The target was the DUF2969 family protein from Ligilactobacillus.

Target sequence: MSKKDKNIQITEREKMVDGKLISELVTARGDVIGTVLENEARFKAVLPEGEDFVLPTREEAYGCILREYHLHHG

Starting nanobody, numbered sequentially along the chain: QVQLVESGGGLVQPGGSLRLSCAASGFTITDYVMAWFRQAPGKEREGVSWLRGSYGILTYVDSVKDRFTISRHNANNTVYLQMNMLKPEDTAIYYCAAGEVNSLLRRPSEVHYWGQGTQVTVSS

The predicted pose of the binder on its target:
Amino acid sequence: MSKKDKNIQITEREKMVDGKLISELVTARGDVIGTVLENEARFKAVLPEGEDFVLPTREEAYGCILREYHLHHG
Amino acid sequence: QVQLVESGGGLVQPGGSLRLSCAASGFTITDYVMAWFRQAPGKEREGVSWLRGSYGILTYVDSVKDRFTISRHNANNTVYLQMNMLKPEDTAIYYCAAGEVNSLLRRPSEVHYWGQGTQVTVSS
């Protein structure tokens, strides 16, 4: 089974950091590909390189992280 | 009309496996958070696994991590829960659930649609 076939599966790990809920998006190998922080009614997508984007919905934040991941692995 | 129909429950020995299915109608499962909740006798209904939106992001509670796998078949609008290495503590009614795509869907009160449930019993 190739690595490409396995990299579609992304798991979310939820953590509390300084009283805030963060969601780490993690590959099957355990690599964190980005995080999502909810603040008020907005969602911050943080990439491993340090870039971040503020988006109005959680689904859009997931999409932001996954698109960046595929650009670097595709 | 929205409907969620679970199947695949049954009696199994400790260490055994079961695969649950949840056939959804009336909506497209990739537009929602789909989840499995369970309710053991005398306990509150609790979420155990989630499959989130079009990107298919997965979440598991620690007690089932590495033993349970949630998946879906989008053409059949069906969600699955593969349960391996089953323990007596997994005995419960398992419910398929759907909620708003941006919700964490951790609490039963956040669920928009419930199935009727399927019994899983892990016993010798």
């Amino acid at each position: 089974m190739s690595k490409k076939d396995k990299n579609i599966q992304i798991t979310e790990r939820e953590k509390m950091v300084d009283g805030k809920l963060i969601s780490e998006l993690v590959t099957a190998r355990g690599d964190v590909i980005g995080t999502v922080l909810e603040n008020e009614a907005r969602f911050k997508a943080v990439l491993p390189e340090g870039e971040d984007f503020v988006l109005p919905t959680r689904e859009e934040a997931y999409g932001c992280i996954l698109r960046e991941y595929h650009l670097h692995h595709g | 009309q929205v409907q969620l129909v679970e199947s695949g429950g049954g009696l199994v020995q400790p260490g055994g496996s079961l695969r649950l299915s949840c056939a959804a109608s009336g909506f497209t499962i990739t537009d929602y958070v789909m989840a499995w909740f369970r309710q053991a006798p005398g306990k509150e209904r609790e979420g155990v696994s989630w499959l989130r939106g079009s990107y298919g992001i997965l979440t598991y509670v620690d007690s089932v991590k590495d033993r349970f796998t949630i998946s879906r078949h989008n053409a059949n609008n069906t969600v699955y829960l593969q349960m391996n290495m089953l323990k007596p503590e997994d005995t419960a009614i398992y419910y398929c659930a759907a909620g708003e795509v941006n919700s964490l869907l951790r609490r039963p009160s956040e669920v928009h649609y419930w199935g009727q449930g399927t019994q899983v019993t892990v016993s010798s």

All structures and outcomes below were computed predictions, and none was checked by experiment.

The first step combined S54F, I57S and T59V in the binder's CDR2. Ser54 and Thr59 had hydrogen-bonded to target Glu59 and Glu12 respectively, while Ile57 lay against target Ile10, Glu12, Leu25 and Tyr62. The variant scored far below the starting design, which remained the running best. No reliable complex emerged, perhaps because two hydroxyls and a hydrophobic anchor vanished together.

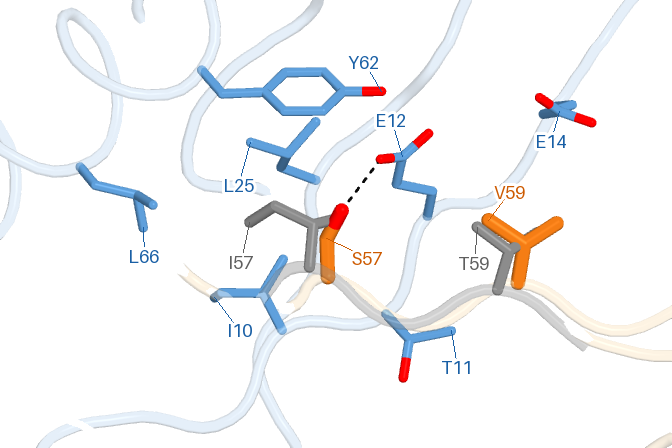
I57S and T59V near target Ile10, Glu12, Leu25 and Tyr62, with old side chains gray, new ones orange and target residues blue. Dashes in these pictures mark polar contacts in a single prediction; the text follows the consensus of the predictions, so the two can differ.

Next came Y55W and R106Q. Tyr55 had rested on target Glu59, Tyr62, Gly63 and Leu66, all helical, and Arg106 in CDR3 had formed a salt bridge with target Glu14. By the model, this pair was less likely to bind. Trp55 kept the helix contacts and also reached target Arg67, while Gln106 hydrogen-bonded to Glu14. Losing the charge pairing may have outweighed the extra packing.

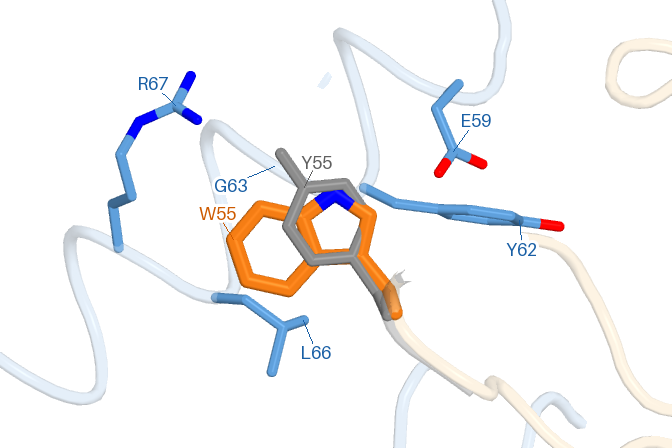
Y55W beside target Glu59, Tyr62, Leu66 and Arg67.

T59I and R106H altered the binder's hydrogen bond to target Glu12 and its salt bridge to target Glu14. The result scored below the running best. Ile59 merely leaned on Glu12, His106 hydrogen-bonded to Glu14, and binder Arg52 sat near the similarly charged target Arg58. Both glutamates probably had less suitable partners.

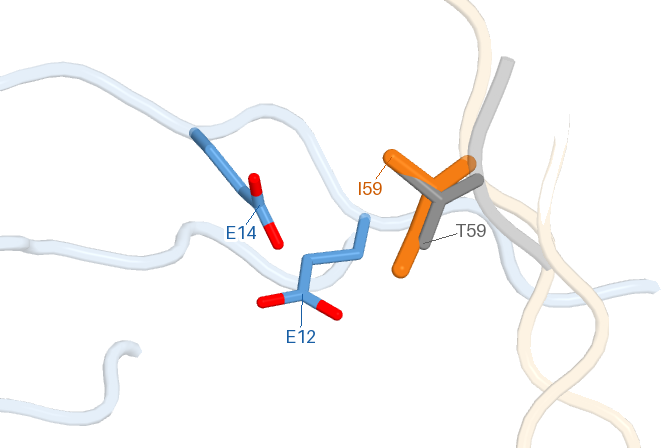
T59I with target Glu12 and Glu14.

The fourth step introduced Y55F, N102Q and L104F. Tyr55 had covered the target helix, Asn102 had touched target Thr57 and hydrogen-bonded to the backbone of target Arg58 and Glu59, and Leu104 had met target Leu21 and Arg58. The variant was far less likely to bind, by the model. It could not be placed with confidence, so no contacts showed which mutation mattered.

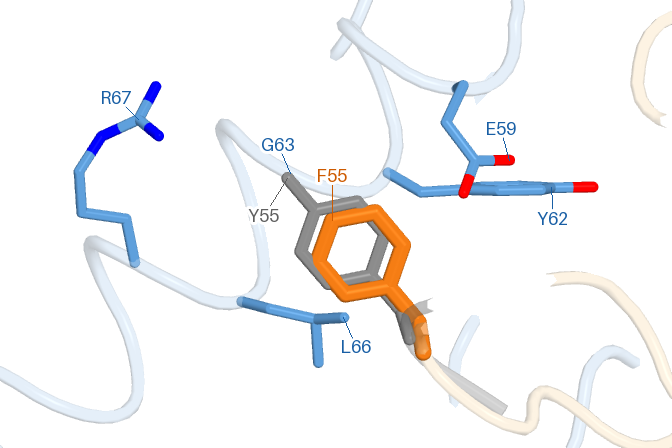
Y55F against target Glu59, Tyr62, Gly63 and Leu66.

I57V, L58Y and L104P followed. Ile57 and Leu104 had supplied packing around target Leu25 and Leu21 respectively, and the backbone of Leu58 had paired with that of target Ile10 and Glu12. This design fell far below the running best and lacked a dependable pose. Proline may have distorted CDR3, although its effect was not isolated.

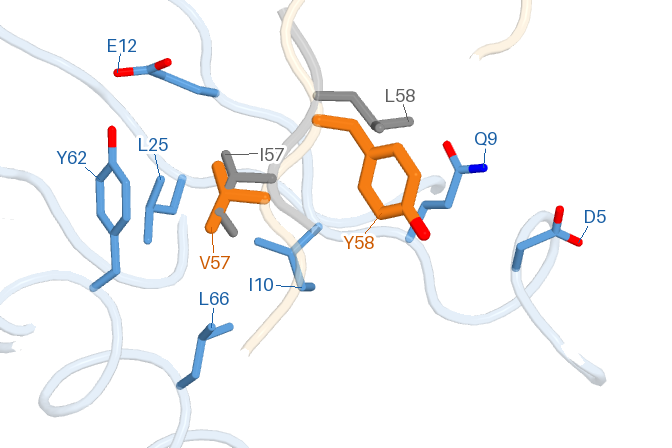
I57V and L58Y near target Gln9, Ile10, Glu12 and Leu25.

The sixth step brought L58T, L104H and H112E. Leu58 had held the target strand through its backbone, Leu104 had lain on target Leu21 and Arg58, and His112 had made no lasting target contact. The variant scored above the starting design and became the running best.

Thr58 preserved the backbone pairing and added a hydrogen bond to target Thr11. His104 retained leucine's packing partners while touching and hydrogen-bonding to target Glu14. Elsewhere, the backbone of binder Gly56 bonded to target Gln9, binder Ser54 lost a hydrogen bond to target Glu59, and binder Arg52 approached target Arg58. Adding polar partners while preserving the existing fit probably helped, though no single mutation could be credited.

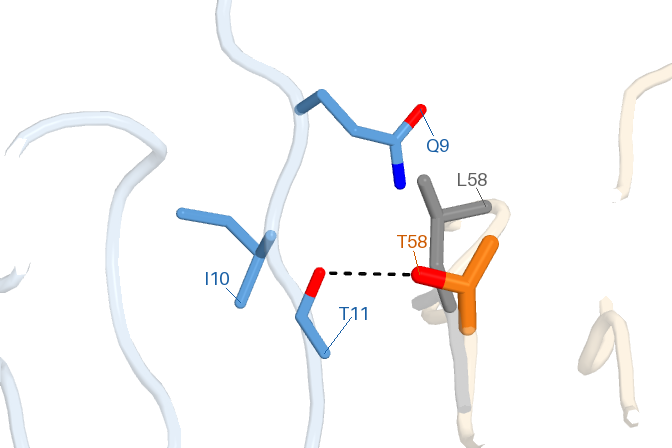
L58T beside target Gln9, Ile10 and Thr11.

On this new background, Y55S and R106Y replaced the ring on the target helix and the salt bridge to target Glu14. The pair scored far below the running best. Ser55 hydrogen-bonded to target Glu59 and touched Tyr62 but no longer reached Gly63 or Leu66, while Tyr106 lay against Glu14 and hydrogen-bonded to it. These bonds apparently could not replace hydrophobic coverage and charge pairing.

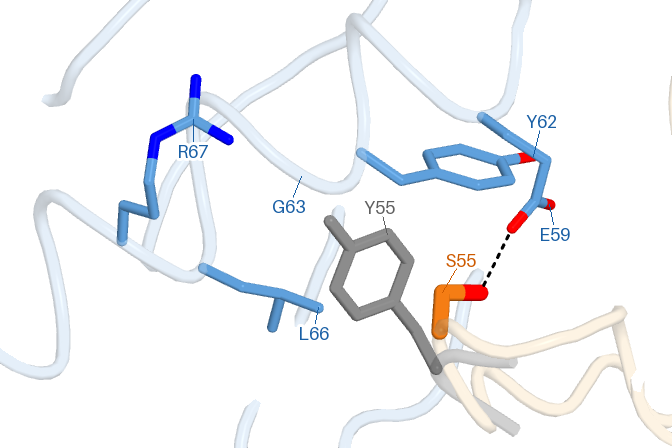
Y55S with target Glu59, Tyr62, Gly63 and Leu66.

The eighth step paired R52W with H104I. Arg52 had formed a salt bridge with target Glu12 and rested on target Tyr62, and His104 had bonded to target Glu14. Predicted binding became far less likely, and no trustworthy complex was found. Removing partners for both acidic residues was a plausible cause, as was tryptophan's bulk.

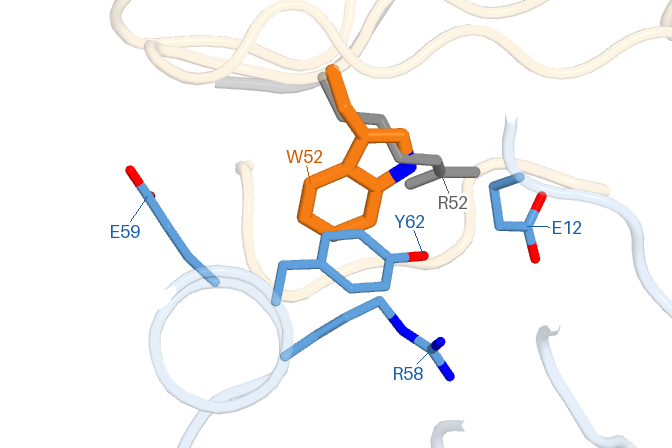
R52W among target Glu12, Arg58, Glu59 and Tyr62.

R52E, Y55P and R106L then changed the arginines paired with target Glu12 and Glu14, along with the tyrosine on the helix. The design scored far below the running best. Its pose was uncertain, but a glutamate facing acidic neighbours, a proline constraining CDR2 and the missing salt bridges could each have contributed.

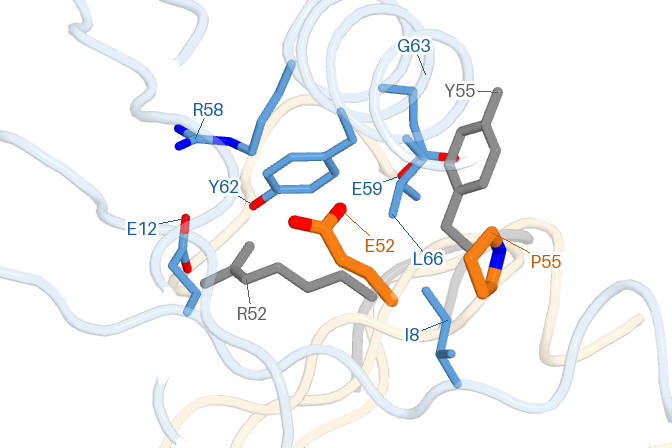
Y55P and R52E, laid onto the earlier design's pose, near target Glu12, Glu59, Tyr62 and Leu66.

R52F and T59P replaced the binder residues that had engaged target Glu12 by a salt bridge and a hydrogen bond. The model judged the variant far less likely to bind and gave it no settled placement. Neither new side chain could donate a hydrogen bond, which may have left that carboxylate unsatisfied.

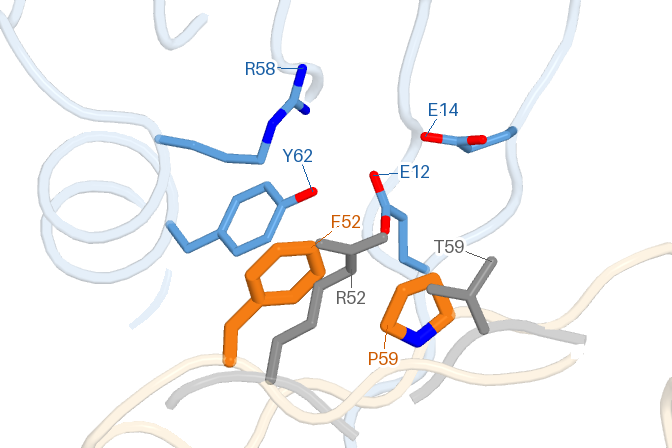
R52F and T59P near target Glu12, Glu14, Arg58 and Tyr62.

The eleventh step made Y55L and V101P. Tyr55 had spanned target Glu59, Tyr62, Gly63 and Leu66, and Val101 had touched the same Glu59. This variant scored above the running best, and both mutations were carried forward.

Leu55 covered the same helix residues, whereas Pro101 only grazed Glu59. Binder Arg52 switched its salt bridge from target Glu12 to Glu59, binder Ser54 regained its bond to Glu59, and binder Ile57 reached target Leu66. Binder Asn102 lost its hydrogen bonds to target Arg58. The smaller leucine may have let CDR2 settle against the helix, and proline may have stiffened CDR3, but their effects were not separated.

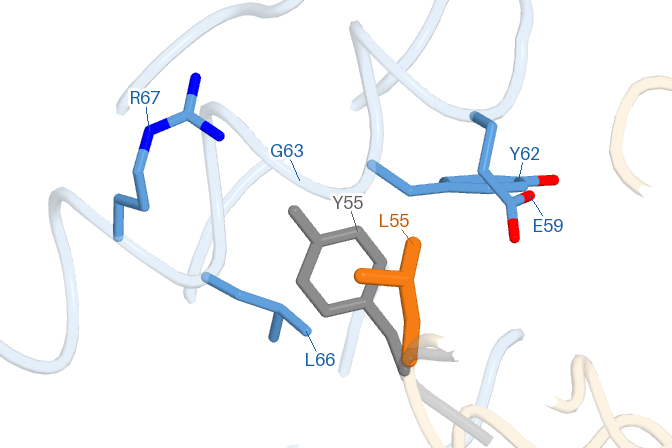
Y55L against target Glu59, Tyr62, Gly63 and Leu66.

I29V, L55G and P101L came next. Ile29 in CDR1 had no persistent target contact, Leu55 had covered the helix, and Pro101 had brushed target Glu59. The combination scored below the running best. Leu101 packed against Glu59, but Gly55 scarcely reached target Leu66, and binder Arg52 and Ser54 lost their bonds to Glu59. Without a side chain at position 55, CDR2 probably sat less securely.

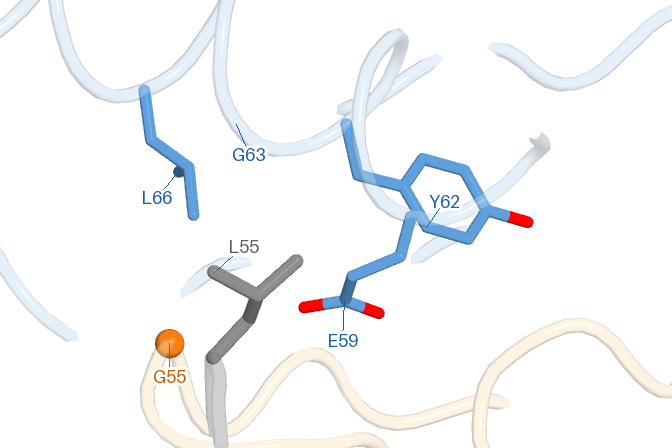
L55G beside target Glu59, Tyr62, Gly63 and Leu66.

The thirteenth step joined R52Y to P101V. Arg52 had paired with target Glu59 and leaned on target Tyr62, while Pro101 had made only slight contact. By the model, binding was far less likely. Tyr52 kept the Tyr62 contact and hydrogen-bonded to target Glu12, and Val101 rested on Glu59. Since valine had served in earlier running bests, the lost salt bridge seemed the likelier cause.

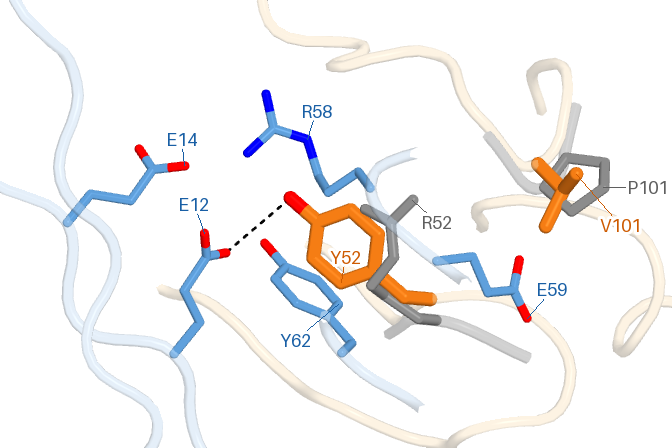
R52Y and P101V with target Glu12, Glu59 and Tyr62.

G56S, I57V and T59V were then tried together. The Gly56 backbone had bonded to target Gln9, Ile57 had nestled among target Glu12, Leu25, Tyr62 and Leu66, and Thr59 had hydrogen-bonded to Glu12. The design landed far below the running best. Ser56 hardly met target Ile10, both valines packed only on Glu12, and binder Arg52 lost its salt bridge. Valine at 57 seemed too short to span strand and helix, though the missing polar bonds may also have mattered.

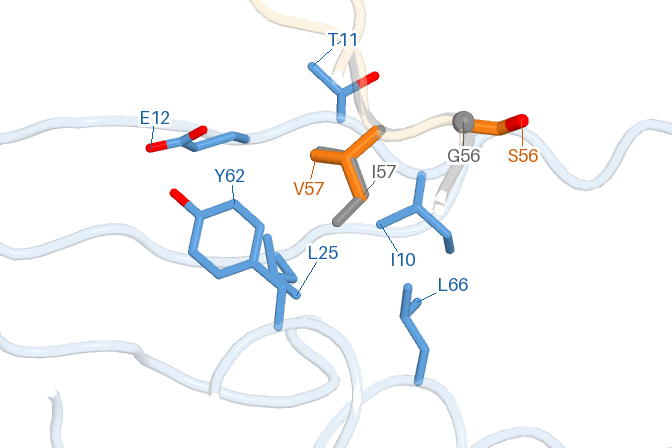
I57V and G56S near target Ile10, Glu12, Leu25 and Tyr62.

The fifteenth step used T58Q and H104L. Thr58 had hydrogen-bonded to target Gln9 and Thr11, and His104 had bonded to target Glu14 while touching target Arg58. The variant scored far below the running best. Gln58 kept the backbone pairing but only packed on Gln9, and Leu104 retained just the Arg58 contact. The lost hydrogen bonds probably accounted for much of the decline.

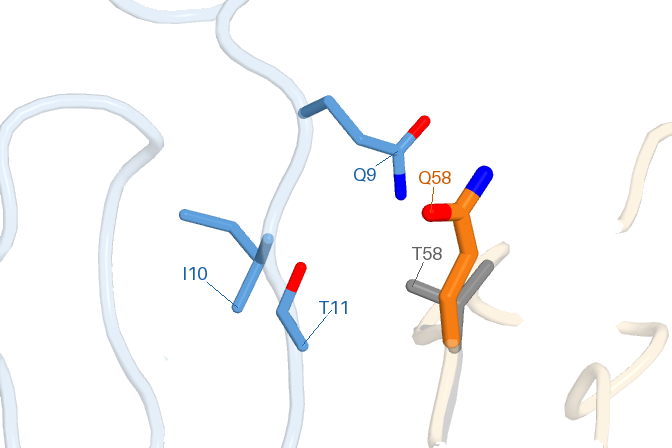
T58Q beside target Gln9, Ile10 and Thr11.

T58L and H104L restored the original leucines in place of those same partners for target Gln9, Thr11 and Glu14. This design was less likely to bind than the running best, by the model. Leu58 kept the backbone pairing and touched Gln9, Leu104 lay on target Arg58, and binder Gly56 lost its bond to Gln9. Polar contacts again appeared valuable. With H104L common to both steps, leucine at 58 cost less than glutamine, a difference the contacts did not explain.

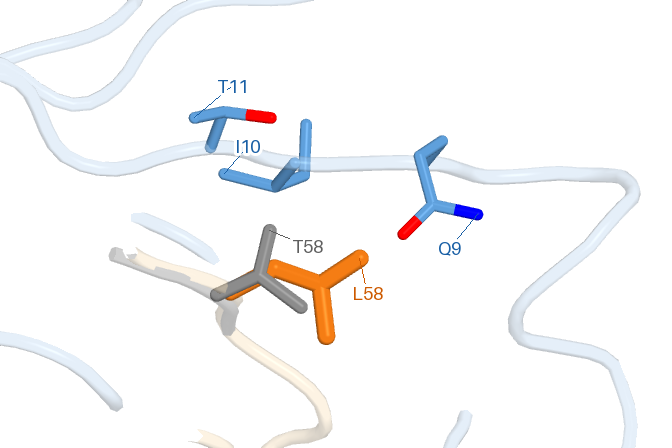
T58L with target Gln9, Ile10 and Thr11.

The overall best was the design from the eleventh step, carrying Y55L, L58T, V101P, L104H and H112E. It scored far above the start, and its interface was predicted with confidence.

Final sequence: QVQLVESGGGLVQPGGSLRLSCAASGFTITDYVMAWFRQAPGKEREGVSWLRGSLGITTYVDSVKDRFTISRHNANNTVYLQMNMLKPEDTAIYYCAAGEPNSHLRRPSEVEYWGQGTQVTVSS

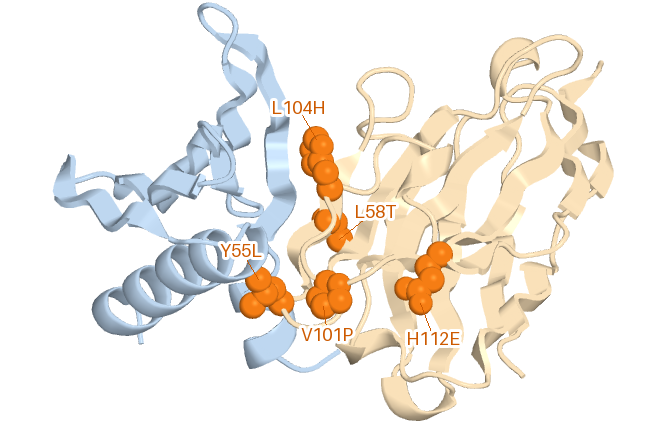
The final complex, with the target pale blue, the binder pale orange and side chains that differ from the start as orange spheres.

Taken together, the predictions favored a binder whose CDR2 linked the target's strand to its helix. Along the strand, they favored backbone pairing with target Ile10 and Glu12, supported by binder Gly56 and by small hydroxyl side chains: Thr58 for target Gln9 and Thr11, and Thr59 for target Glu12. Toward the helix, they favored aliphatic side chains, with binder Leu55 over target Tyr62, Gly63 and Leu66, and binder Ile57 also reaching target Leu25.

Around that core, the target's glutamates were best served by positive charges and hydrogen-bond donors. Binder Arg52 and Ser54 met target Glu59, binder His104 met target Glu14, and binder Arg106 bridged target Glu12 and Glu14. Binder Pro101 and Glu112 were carried along without separate evidence of benefit.

The predictions disfavored designs that replaced either arginine, shrank position 55 to serine or glycine, shortened Ile57, or removed the hydroxyls at 58 and 59. Because mutations always came in groups, these preferences were inferred from recurring patterns.